# Shaping an antibody against a bacterial UPF0033 domain-containing protein

Target sequence: MASVKSDQVLDCKGDVCPMPILKTKRAMDSLTSGQVLEMVSTDPGSANDLLSWCERTGNAIVGKEESGGVFTYYVKKK

Starting antibody Fv: VH: QVQLQESGPGLVKPSETLSLTCTVSGFSLGNSGWHWVRQAPGKGLEWLGVIALDEWDNYNTPFTSRLTISVDTSKNQFSLKLSSVTAADTAVYYCAREYRRYFDHWGQGTLVTVSS VL: EIVLTQSPDFQSVTPKEKVTITCRASQSVSNLLHWYQQKPDQSPKLLIKHASTLASGIPSRFSGSGSGTDFTLTINSLEAEDAATYYCQQGISFPYTFGQGTKLEIK

This is the structural model for those sequences.
């Protein structure tokens, strides 16, 4: 498993679409360019949603982890 | 009890804008994805797009230049505008609520005919 | 875009028989594959969610199975009211997509 340092953790376990993306968007407002959000989700569709959202916003997924149905995404703010 | 109801003109002229509204009762718009799906006569279901409040949307690729989905939270409604319509846009239009990646509630559907 | 291919497109079926409809995805959709029933002039109605979970109010003669790319809807003892068109839908990735539909008729 690769470990990426994060500046903020966002726990979205148990949240359903669209909440993980909405919470990610809102959490990014408190970060500055280059900082990394660690978002945790149990929704298998979050990876694709997050990729699409990052492509539209210029943010970048810089790490992913998966264990036991829990998905962790490291998102770097543009 | 969640209910969805489509409304809007049933006839639209080619090159004009198709405009529909979905009125939601029994549930707030704030916690779900709200979708439009259409079905041309005798054809299958086609997903058009989703909106979550005024914060996030996603449109099916062929429609990205013509489709706008919007919300009016004060009326608990979301709307579809499809510009530059042709006969190929004739279909029954459904609004639907998403829960956990499936559609658990659908409107009754409204037929929109594009004809001169 | 994830393409869902249903089989068969059409089937004429005798009441009380077992019916099997398949849905194949062009790439993995995990368990985010759902089944809907649509009768003429009606909205689609959810039958099976997350590959195998029966939706509320759906008779136990309906069941679903599969994961990843290959999924099956089964009607164990067909009833006359089951004459309809059936659609699978994936929810793993936008755009959400539907299979082309399987129409069942009663002999």
């Amino acid at each position: 498993m690769a470990s990426v340092k994060s500046d903020q953790v966002l726990d979205c376990k148990g949240d359903v679409c669209p909440m993980p993306i909405l919470k990610t968007k809102r959490a990014m407002d408190s970060l500055t360019s280059g900082q990394v959000l660690e978002m945790v989700s149990t929704d298998p569709g979050s990876a694709n949603d997050l990729l699409s959202w990052c492509e539209r916003t210029g943010n970048a997924i810089v790490g992913k982890e998966e264990s036991g149905g829990v998905f962790t995404y490291y998102v770097k703010k543009k | 009890q969640v209910q969805l109801q489509e409304s809007g003109p049933g006839l639209v002229k080619p090159s004009e804008t198709l405009s529909l509204t979905c009125t939601v009762s029994g549930f707030s718009l704030g916690n779900s994805g709200w979708h439009w799906v259409r079905q041309a006569p005798g054809k299958g279901l086609e997903w058009l797009g989703v909106i979550a409040l005024d914060e996030w949307d996603n449109y099916n690729t062929p429609f990205t230049s013509r489709l706008t989905i919007s919300v009016d939270t004060s009326k608990n409604q979301f709307s579809l505008k499809l510009s530059s319509v042709t006969a190929a846009d004739t279909a029954v239009y459904y609004c639907a609520r998403e829960y956990r990646r499936y559609f658990d509630h659908w409107g009754q559907g409204t037929l929109v005919t594009v004809s001169s | 875009e994830i393409v869902l291919t249903q089989s068969p497109d059409f089937q004429s079926v005798t009441p009380k028989e077992k019916v099997t409809i398949t849905c194949r995805a062009s790439q993995s959709v995990s368990n985010l594959l759902h089944w809907y029933q649509q009768k003429p002039d009606q909205s689609p109605k959810l039958l099976i969610k997350h590959a195998s979970t029966l939706a509320s109010g759906i008779p136990s003669r309906f069941s679903g199975s599969g994961s990843g790319t290959d999924f099956t809807l089964t009607i164990n003892s067909l009833e006359a009211e089951d004459a309809a068109t059936y659609y699978c839908q994936q929810g793993i990735s936008f755009p959400y997509t539907f299979g082309q539909g399987t129409k069942l008729e009663i002999k």

HC and LC mark heavy- and light-chain residues, numbered sequentially along each chain. Unmarked residues are the target's.

The site combines a hydrophobic stretch (Val16, Cys17, Pro18, Met19, Ile21, Leu22) with acidic Asp43 and Asp49 and basic Lys25, Arg26 and Arg56. Initially, HC Trp56 rests on the hydrophobic stretch, HC Arg101 pairs with both acids, and HC Asp57 pairs with Arg56. All structures and effects here are computed predictions, plausible but experimentally untested.

Each step modifies the parent, the best design so far.

## Step 1

Q: What do HC Asn58→Leu and HC Tyr99→Lys do?

A: They are predicted to diminish binding. Leucine cannot keep asparagine's hydrogen bond to Ser52, and lysine gives up tyrosine's packing against Val16. Either loss could matter, and the parent stays.

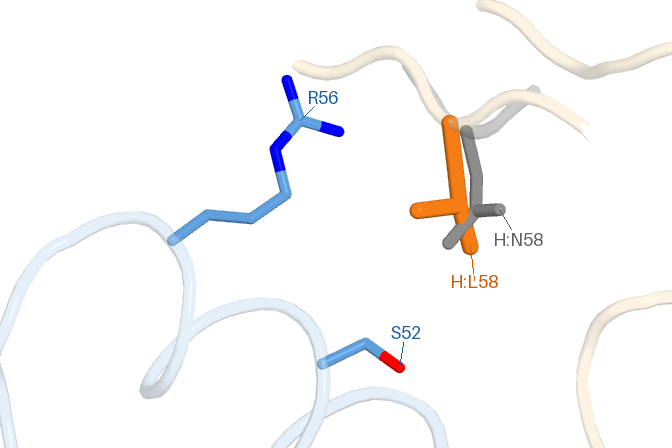
HC Asn58→Leu beside Ser52 and Arg56, with the old side chain gray, the new orange and target residues blue. The close-ups each come from a single predicted structure, whose polar contacts are dashed; the description keeps to bonds found in a majority of the models.

## Step 2

Q: How about HC Ala52→Ile, HC Glu55→Phe and HC Arg101→Tyr?

A: The calculation strongly disfavors them and finds no reliable placement. Neutral rings cannot replace glutamate's salt bridge to Arg26 or arginine's to Asp43 and Asp49, and isoleucine may crowd Pro18 and Leu22.

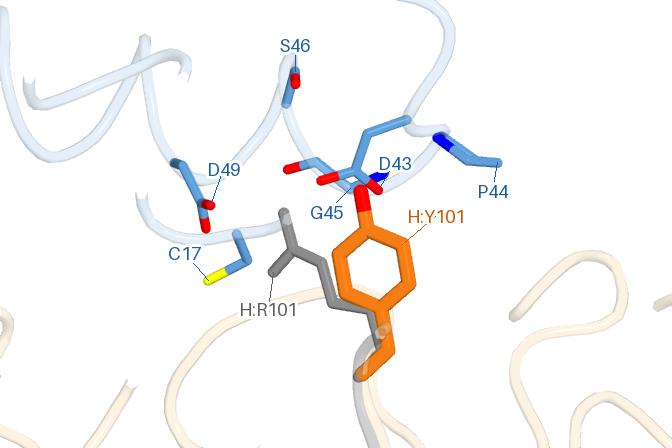
HC Arg101→Tyr, overlaid on the parent's pose near Asp43 and Asp49.

## Step 3

Q: What follows from HC Glu55→Asp, LC Ile92→Pro and LC Phe94→His?

A: The modelled interaction gets weaker. The shorter acid loses Leu22 and Arg26, although HC Asp54 takes over the salt bridge. Proline keeps the backbone bond to Asn48 but leaves Pro44, and histidine only grazes Asp49. Reduced packing is a plausible cause.

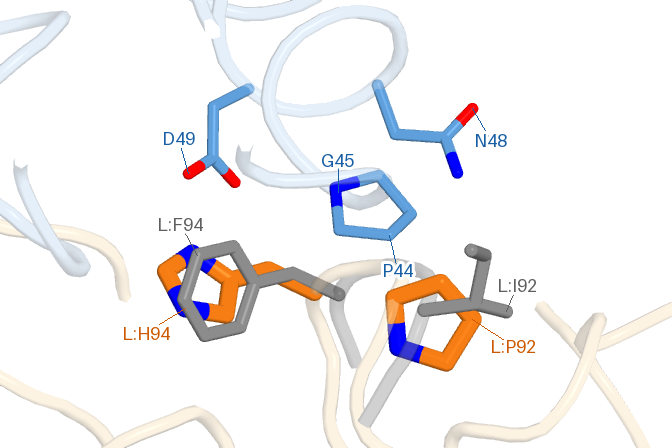
LC Ile92→Pro and LC Phe94→His beside Pro44, Asn48 and Asp49.

## Step 4

Q: And HC Glu55→Asp with HC Arg100→Tyr and LC Leu32→Phe?

A: These are expected to hurt badly. The parent's arginine lies against Val16 and its leucine against Pro44. Rigid rings may fit poorly there, but the complex is too uncertain to tell.

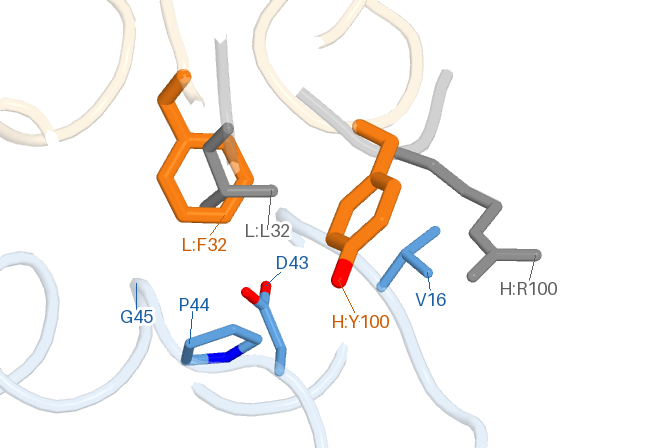
HC Arg100→Tyr and LC Leu32→Phe near Val16 and Pro44.

## Step 5

Q: How do HC Asn58→Tyr, LC Ile92→Asp and LC Ser93→Thr fare?

A: Predicted binding diminishes sharply, leaving no trustworthy pose. The original residues meet Ser52, Pro44 and Asn48, respectively. Aspartate may be unwelcome because it trades a hydrophobic contact for negative charge near the target's acids.

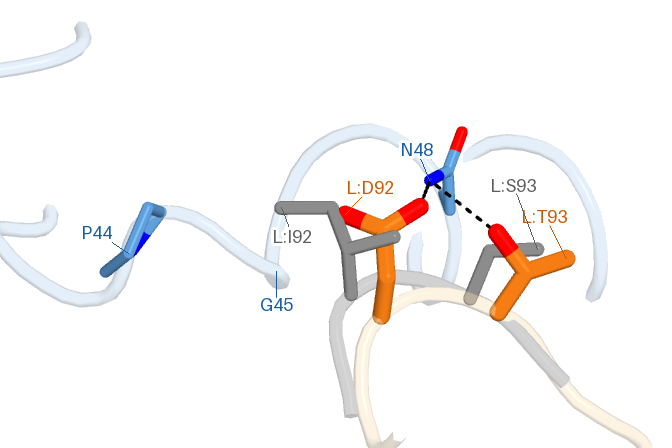
LC Ile92→Asp and LC Ser93→Thr near Pro44 and Asn48.

## Step 6

Q: What about HC Asn31→Lys, HC Asp54→Gly and LC Phe94→His?

A: Together they are predicted to boost binding, and all three enter the parent. The contacts do not explain why: lysine skims Pro18 as asparagine does, HC position 54 still has no lasting contact, and histidine touches Asp49 less than phenylalanine.

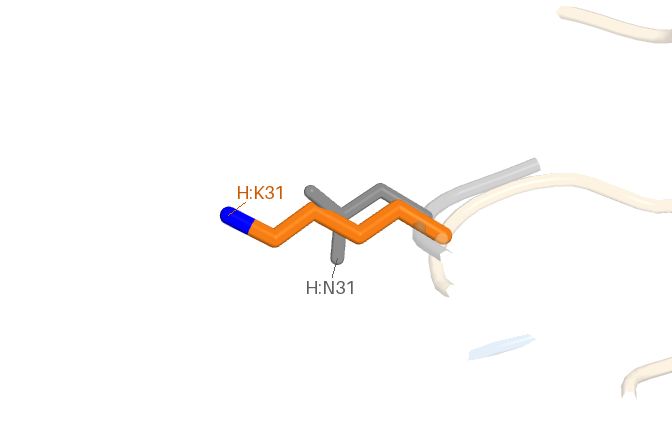
HC Asn31→Lys, with no target residue close enough to draw.

## Step 7

Q: What happens with HC Leu53→Tyr, HC Asp57→Asn and LC Leu32→Gly?

A: The modelled interaction gets much weaker, and its geometry is uncertain. Asparagine lacks the charge that pairs with Arg56, while glycine has no side chain to cover Pro44. Both could contribute.

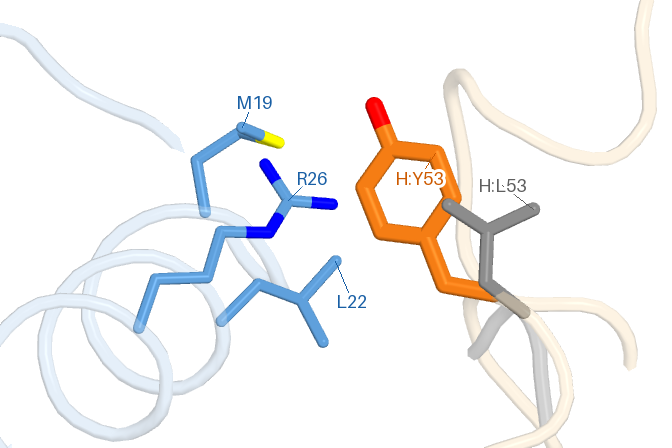
HC Leu53→Tyr, overlaid on the parent's pose near Met19, Leu22 and Arg26.

## Step 8

Q: Where do HC Asp57→Tyr, HC Glu98→Asn and LC Ser30→Gly lead?

A: The set is disfavored by the calculation. Tyrosine keeps the backbone bond to Arg56 but loses the salt bridge, suggesting that charge matters here. HC Glu55 also slips off Leu22, though HC Gly54 gains a backbone bond to Lys25.

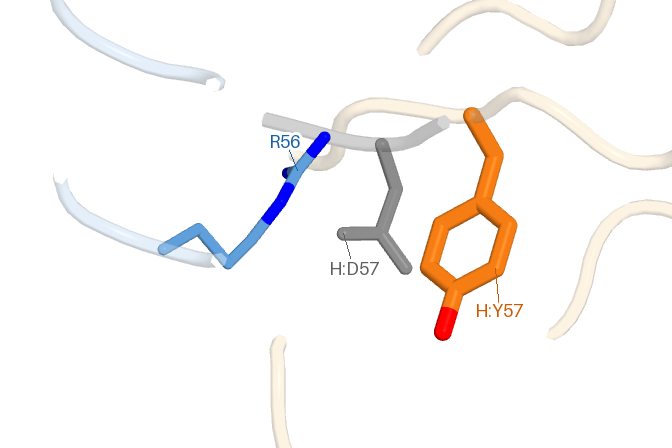
HC Asp57→Tyr beside Arg56.

## Step 9

Q: What comes of HC Gly30→Ala and HC Ser32→His?

A: The pair is expected to help and is carried forward. Contacts at both positions are unchanged: nothing steady at HC 30, and a light touch on Pro18 at HC 32. Alanine might stiffen the loop, but that is conjecture.

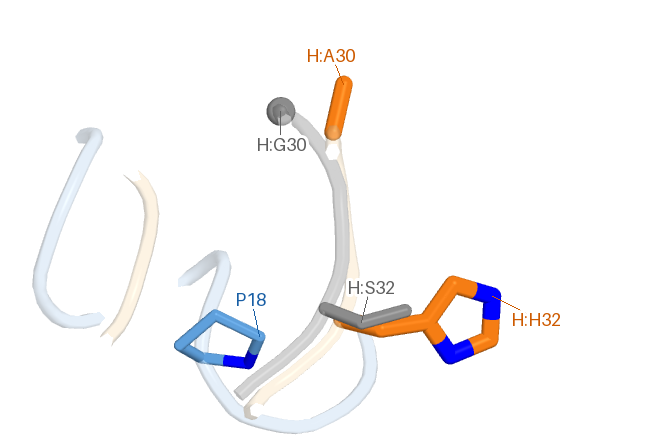
HC Gly30→Ala and HC Ser32→His, shown with Pro18.

## Step 10

Q: How about HC Leu53→Asp and HC Asn58→His?

A: They are expected to hurt. Aspartate gains packing on Leu22 and a salt bridge to Arg26, and LC His94 bonds to Asp49, while the new histidine only brushes Ser52. However, HC Ala52 loses Leu22 and HC Trp56 loses Pro18. New polar contacts may not repay that lost hydrophobic packing.

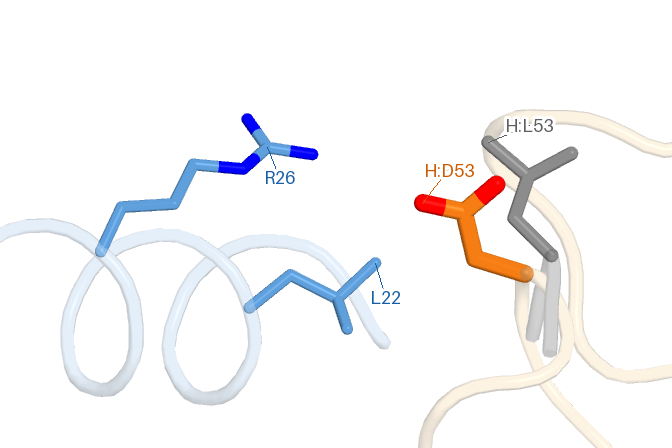
HC Leu53→Asp beside Leu22 and Arg26.

## Step 11

Q: What do HC Asp57→Asn, HC Glu98→Trp and LC Ile92→Ser bring?

A: Binding is predicted to diminish. Asparagine loses both links to Arg56 despite matching aspartate's size, again pointing to charge. Serine trades Pro44 packing for another hydrogen bond to Asn48, and tryptophan simply keeps the Cys17 contact. Packing elsewhere on Met19, Leu22 and Asp49 also recedes.

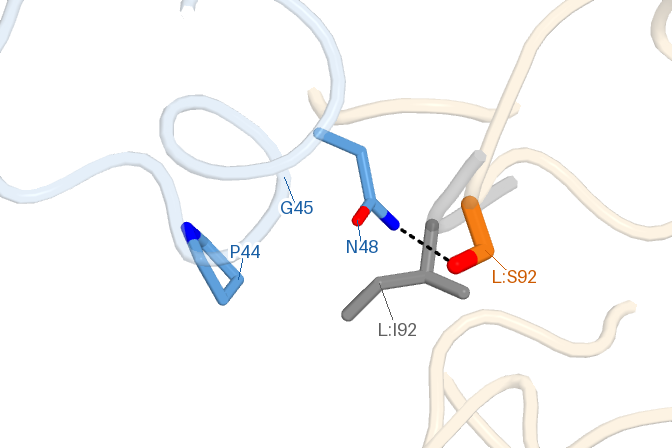
LC Ile92→Ser beside Pro44 and Asn48.

## Step 12

Q: What if HC Lys31→Asn and LC His94→Phe restore starting residues, alongside HC Glu98→Gln?

A: The calculation disfavors this combination. The restored residues touch Met19 and Asp49 much as the parent's do. Glutamine loosens from Cys17, HC Glu55 switches from Arg26 to Lys25, and HC Trp56 replaces HC Ala52 on Leu22. These mixed changes offer no clear cause.

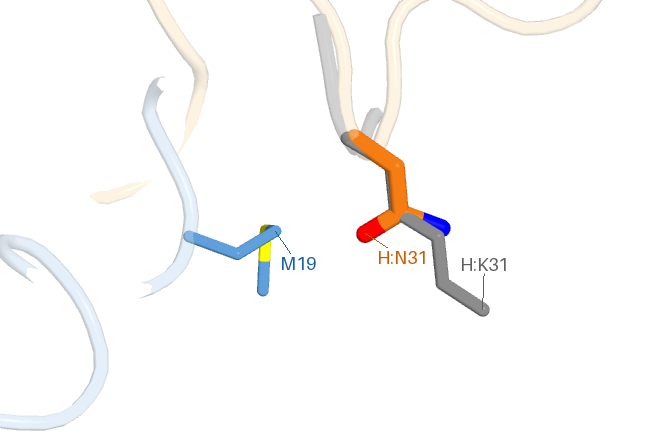
HC Lys31→Asn beside Met19.

## Step 13

Q: How do HC Leu53→Ile, HC Asn58→His and LC Ser30→Leu fare?

A: The modelled interaction gets stronger, making this the parent. The new side chains only graze the target, but HC Trp56 gains Cys17 and Leu22, and HC Gly54 gains a backbone bond to Lys25. That may outweigh the contacts lost between HC Ala52 and Leu22, HC Glu55 and Arg26, and HC Trp56 and Asp49. The same histidine appears in step 10, so it does not guarantee a gain.

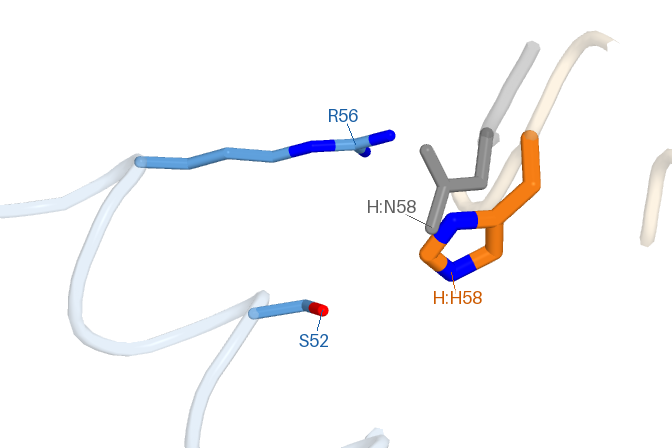
HC Asn58→His beside Ser52 and Arg56.

## Step 14

Q: What follows from HC Glu55→Trp, HC Asp57→Thr and HC Arg101→Thr?

A: These swaps are heavily disfavored, and the model cannot settle on a complex. Short, neutral threonines cannot form the parent's salt bridges to Arg56, Asp43 and Asp49, a likely source of the damage.

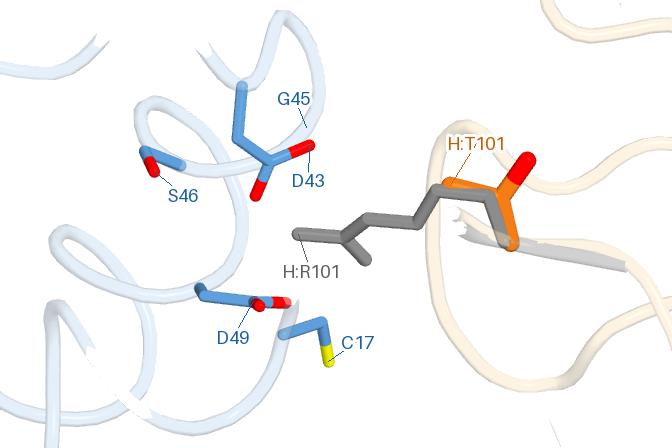
HC Arg101→Thr, overlaid on the parent's pose near Asp43 and Asp49.

## Step 15

Q: What about HC Gly54→Trp, HC Glu98→Trp and HC Tyr99→Trp?

A: They are predicted to diminish binding greatly. The first tryptophan adds packing on Leu22, and the others retain Cys17 and Val16. Yet HC Lys31 leaves Met19, and LC His94 loses a hydrogen bond to Asp49. The bulk may disturb the fit, though the contacts hardly explain so large a drop.

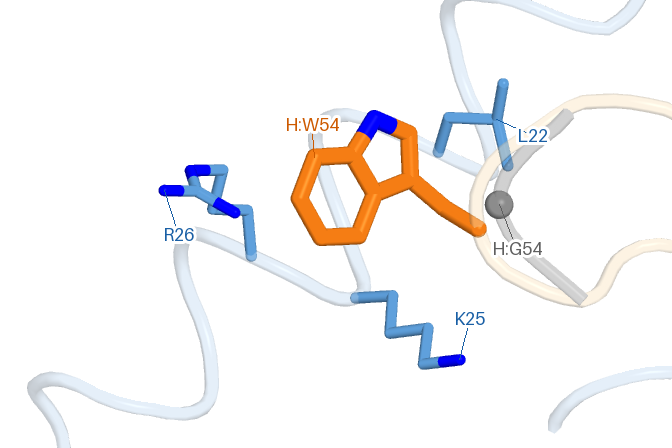
HC Gly54→Trp beside Leu22, Lys25 and Arg26.

## Step 16

Q: What happens with HC Ala52→Ser, LC Ile92→His and LC Ser93→Lys?

A: The modelled interaction gets far weaker, with no dependable pose. Serine brings a hydroxyl to alanine's nonpolar contact with Pro18, and the light-chain swaps may disrupt the backbone bond and packing at Asn48.

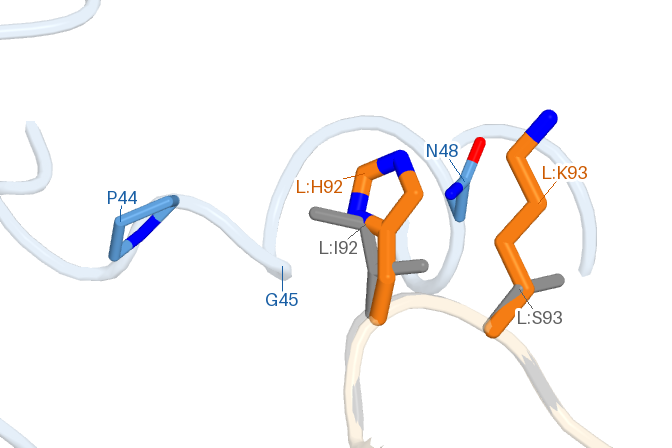
LC Ile92→His and LC Ser93→Lys, overlaid on the parent's pose near Pro44 and Asn48.

## What this target wants

The best design comes from step 13 and includes the swaps of steps 6 and 9. The calculation strongly favors it over the start.

Final sequence: VH: QVQLQESGPGLVKPSETLSLTCTVSGFSLAKHGWHWVRQAPGKGLEWLGVIAIGEWDHYNTPFTSRLTISVDTSKNQFSLKLSSVTAADTAVYYCAREYRRYFDHWGQGTLVTVSS VL: EIVLTQSPDFQSVTPKEKVTITCRASQSVLNLLHWYQQKPDQSPKLLIKHASTLASGIPSRFSGSGSGTDFTLTINSLEAEDAATYYCQQGISHPYTFGQGTKLEIK

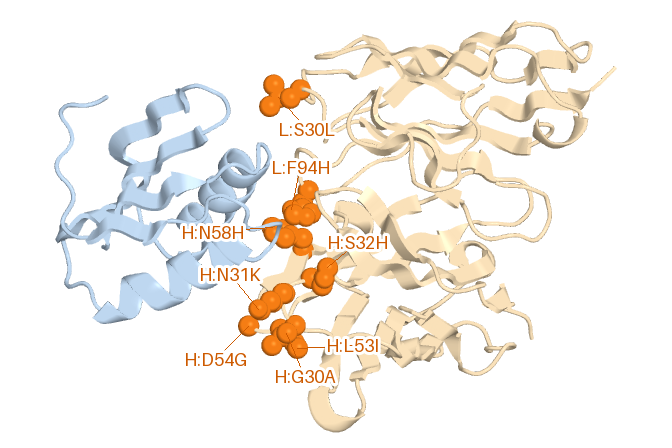
The final complex, with the target pale blue, the antibody pale orange and changed side chains as orange spheres.

The predictions favor complementary charges: HC Arg101 facing Asp43 and Asp49, and HC Asp57 facing Arg56. Every variant neutralizing either is disfavored, though always alongside other swaps.

Aromatic HC Trp56, never varied, covers Cys17, Pro18, Ile21 and Leu22. Around it, small HC Ala52 meets Pro18, HC Lys31 meets Met19, HC Glu98 meets Cys17, and HC Tyr99 and HC Arg100 meet Val16. The light chain supplies hydrophobic LC Leu32 for Pro44, LC Ile92 and small LC Ser93 for Asn48, and a hydrogen bond from LC His94 to Asp49.

The favored combinations keep this core and mostly adjust its rim, with no swap earning credit alone. The predictions argue against removing the central charges, adding several bulky rings at once, or buying polar contacts at the cost of hydrophobic packing.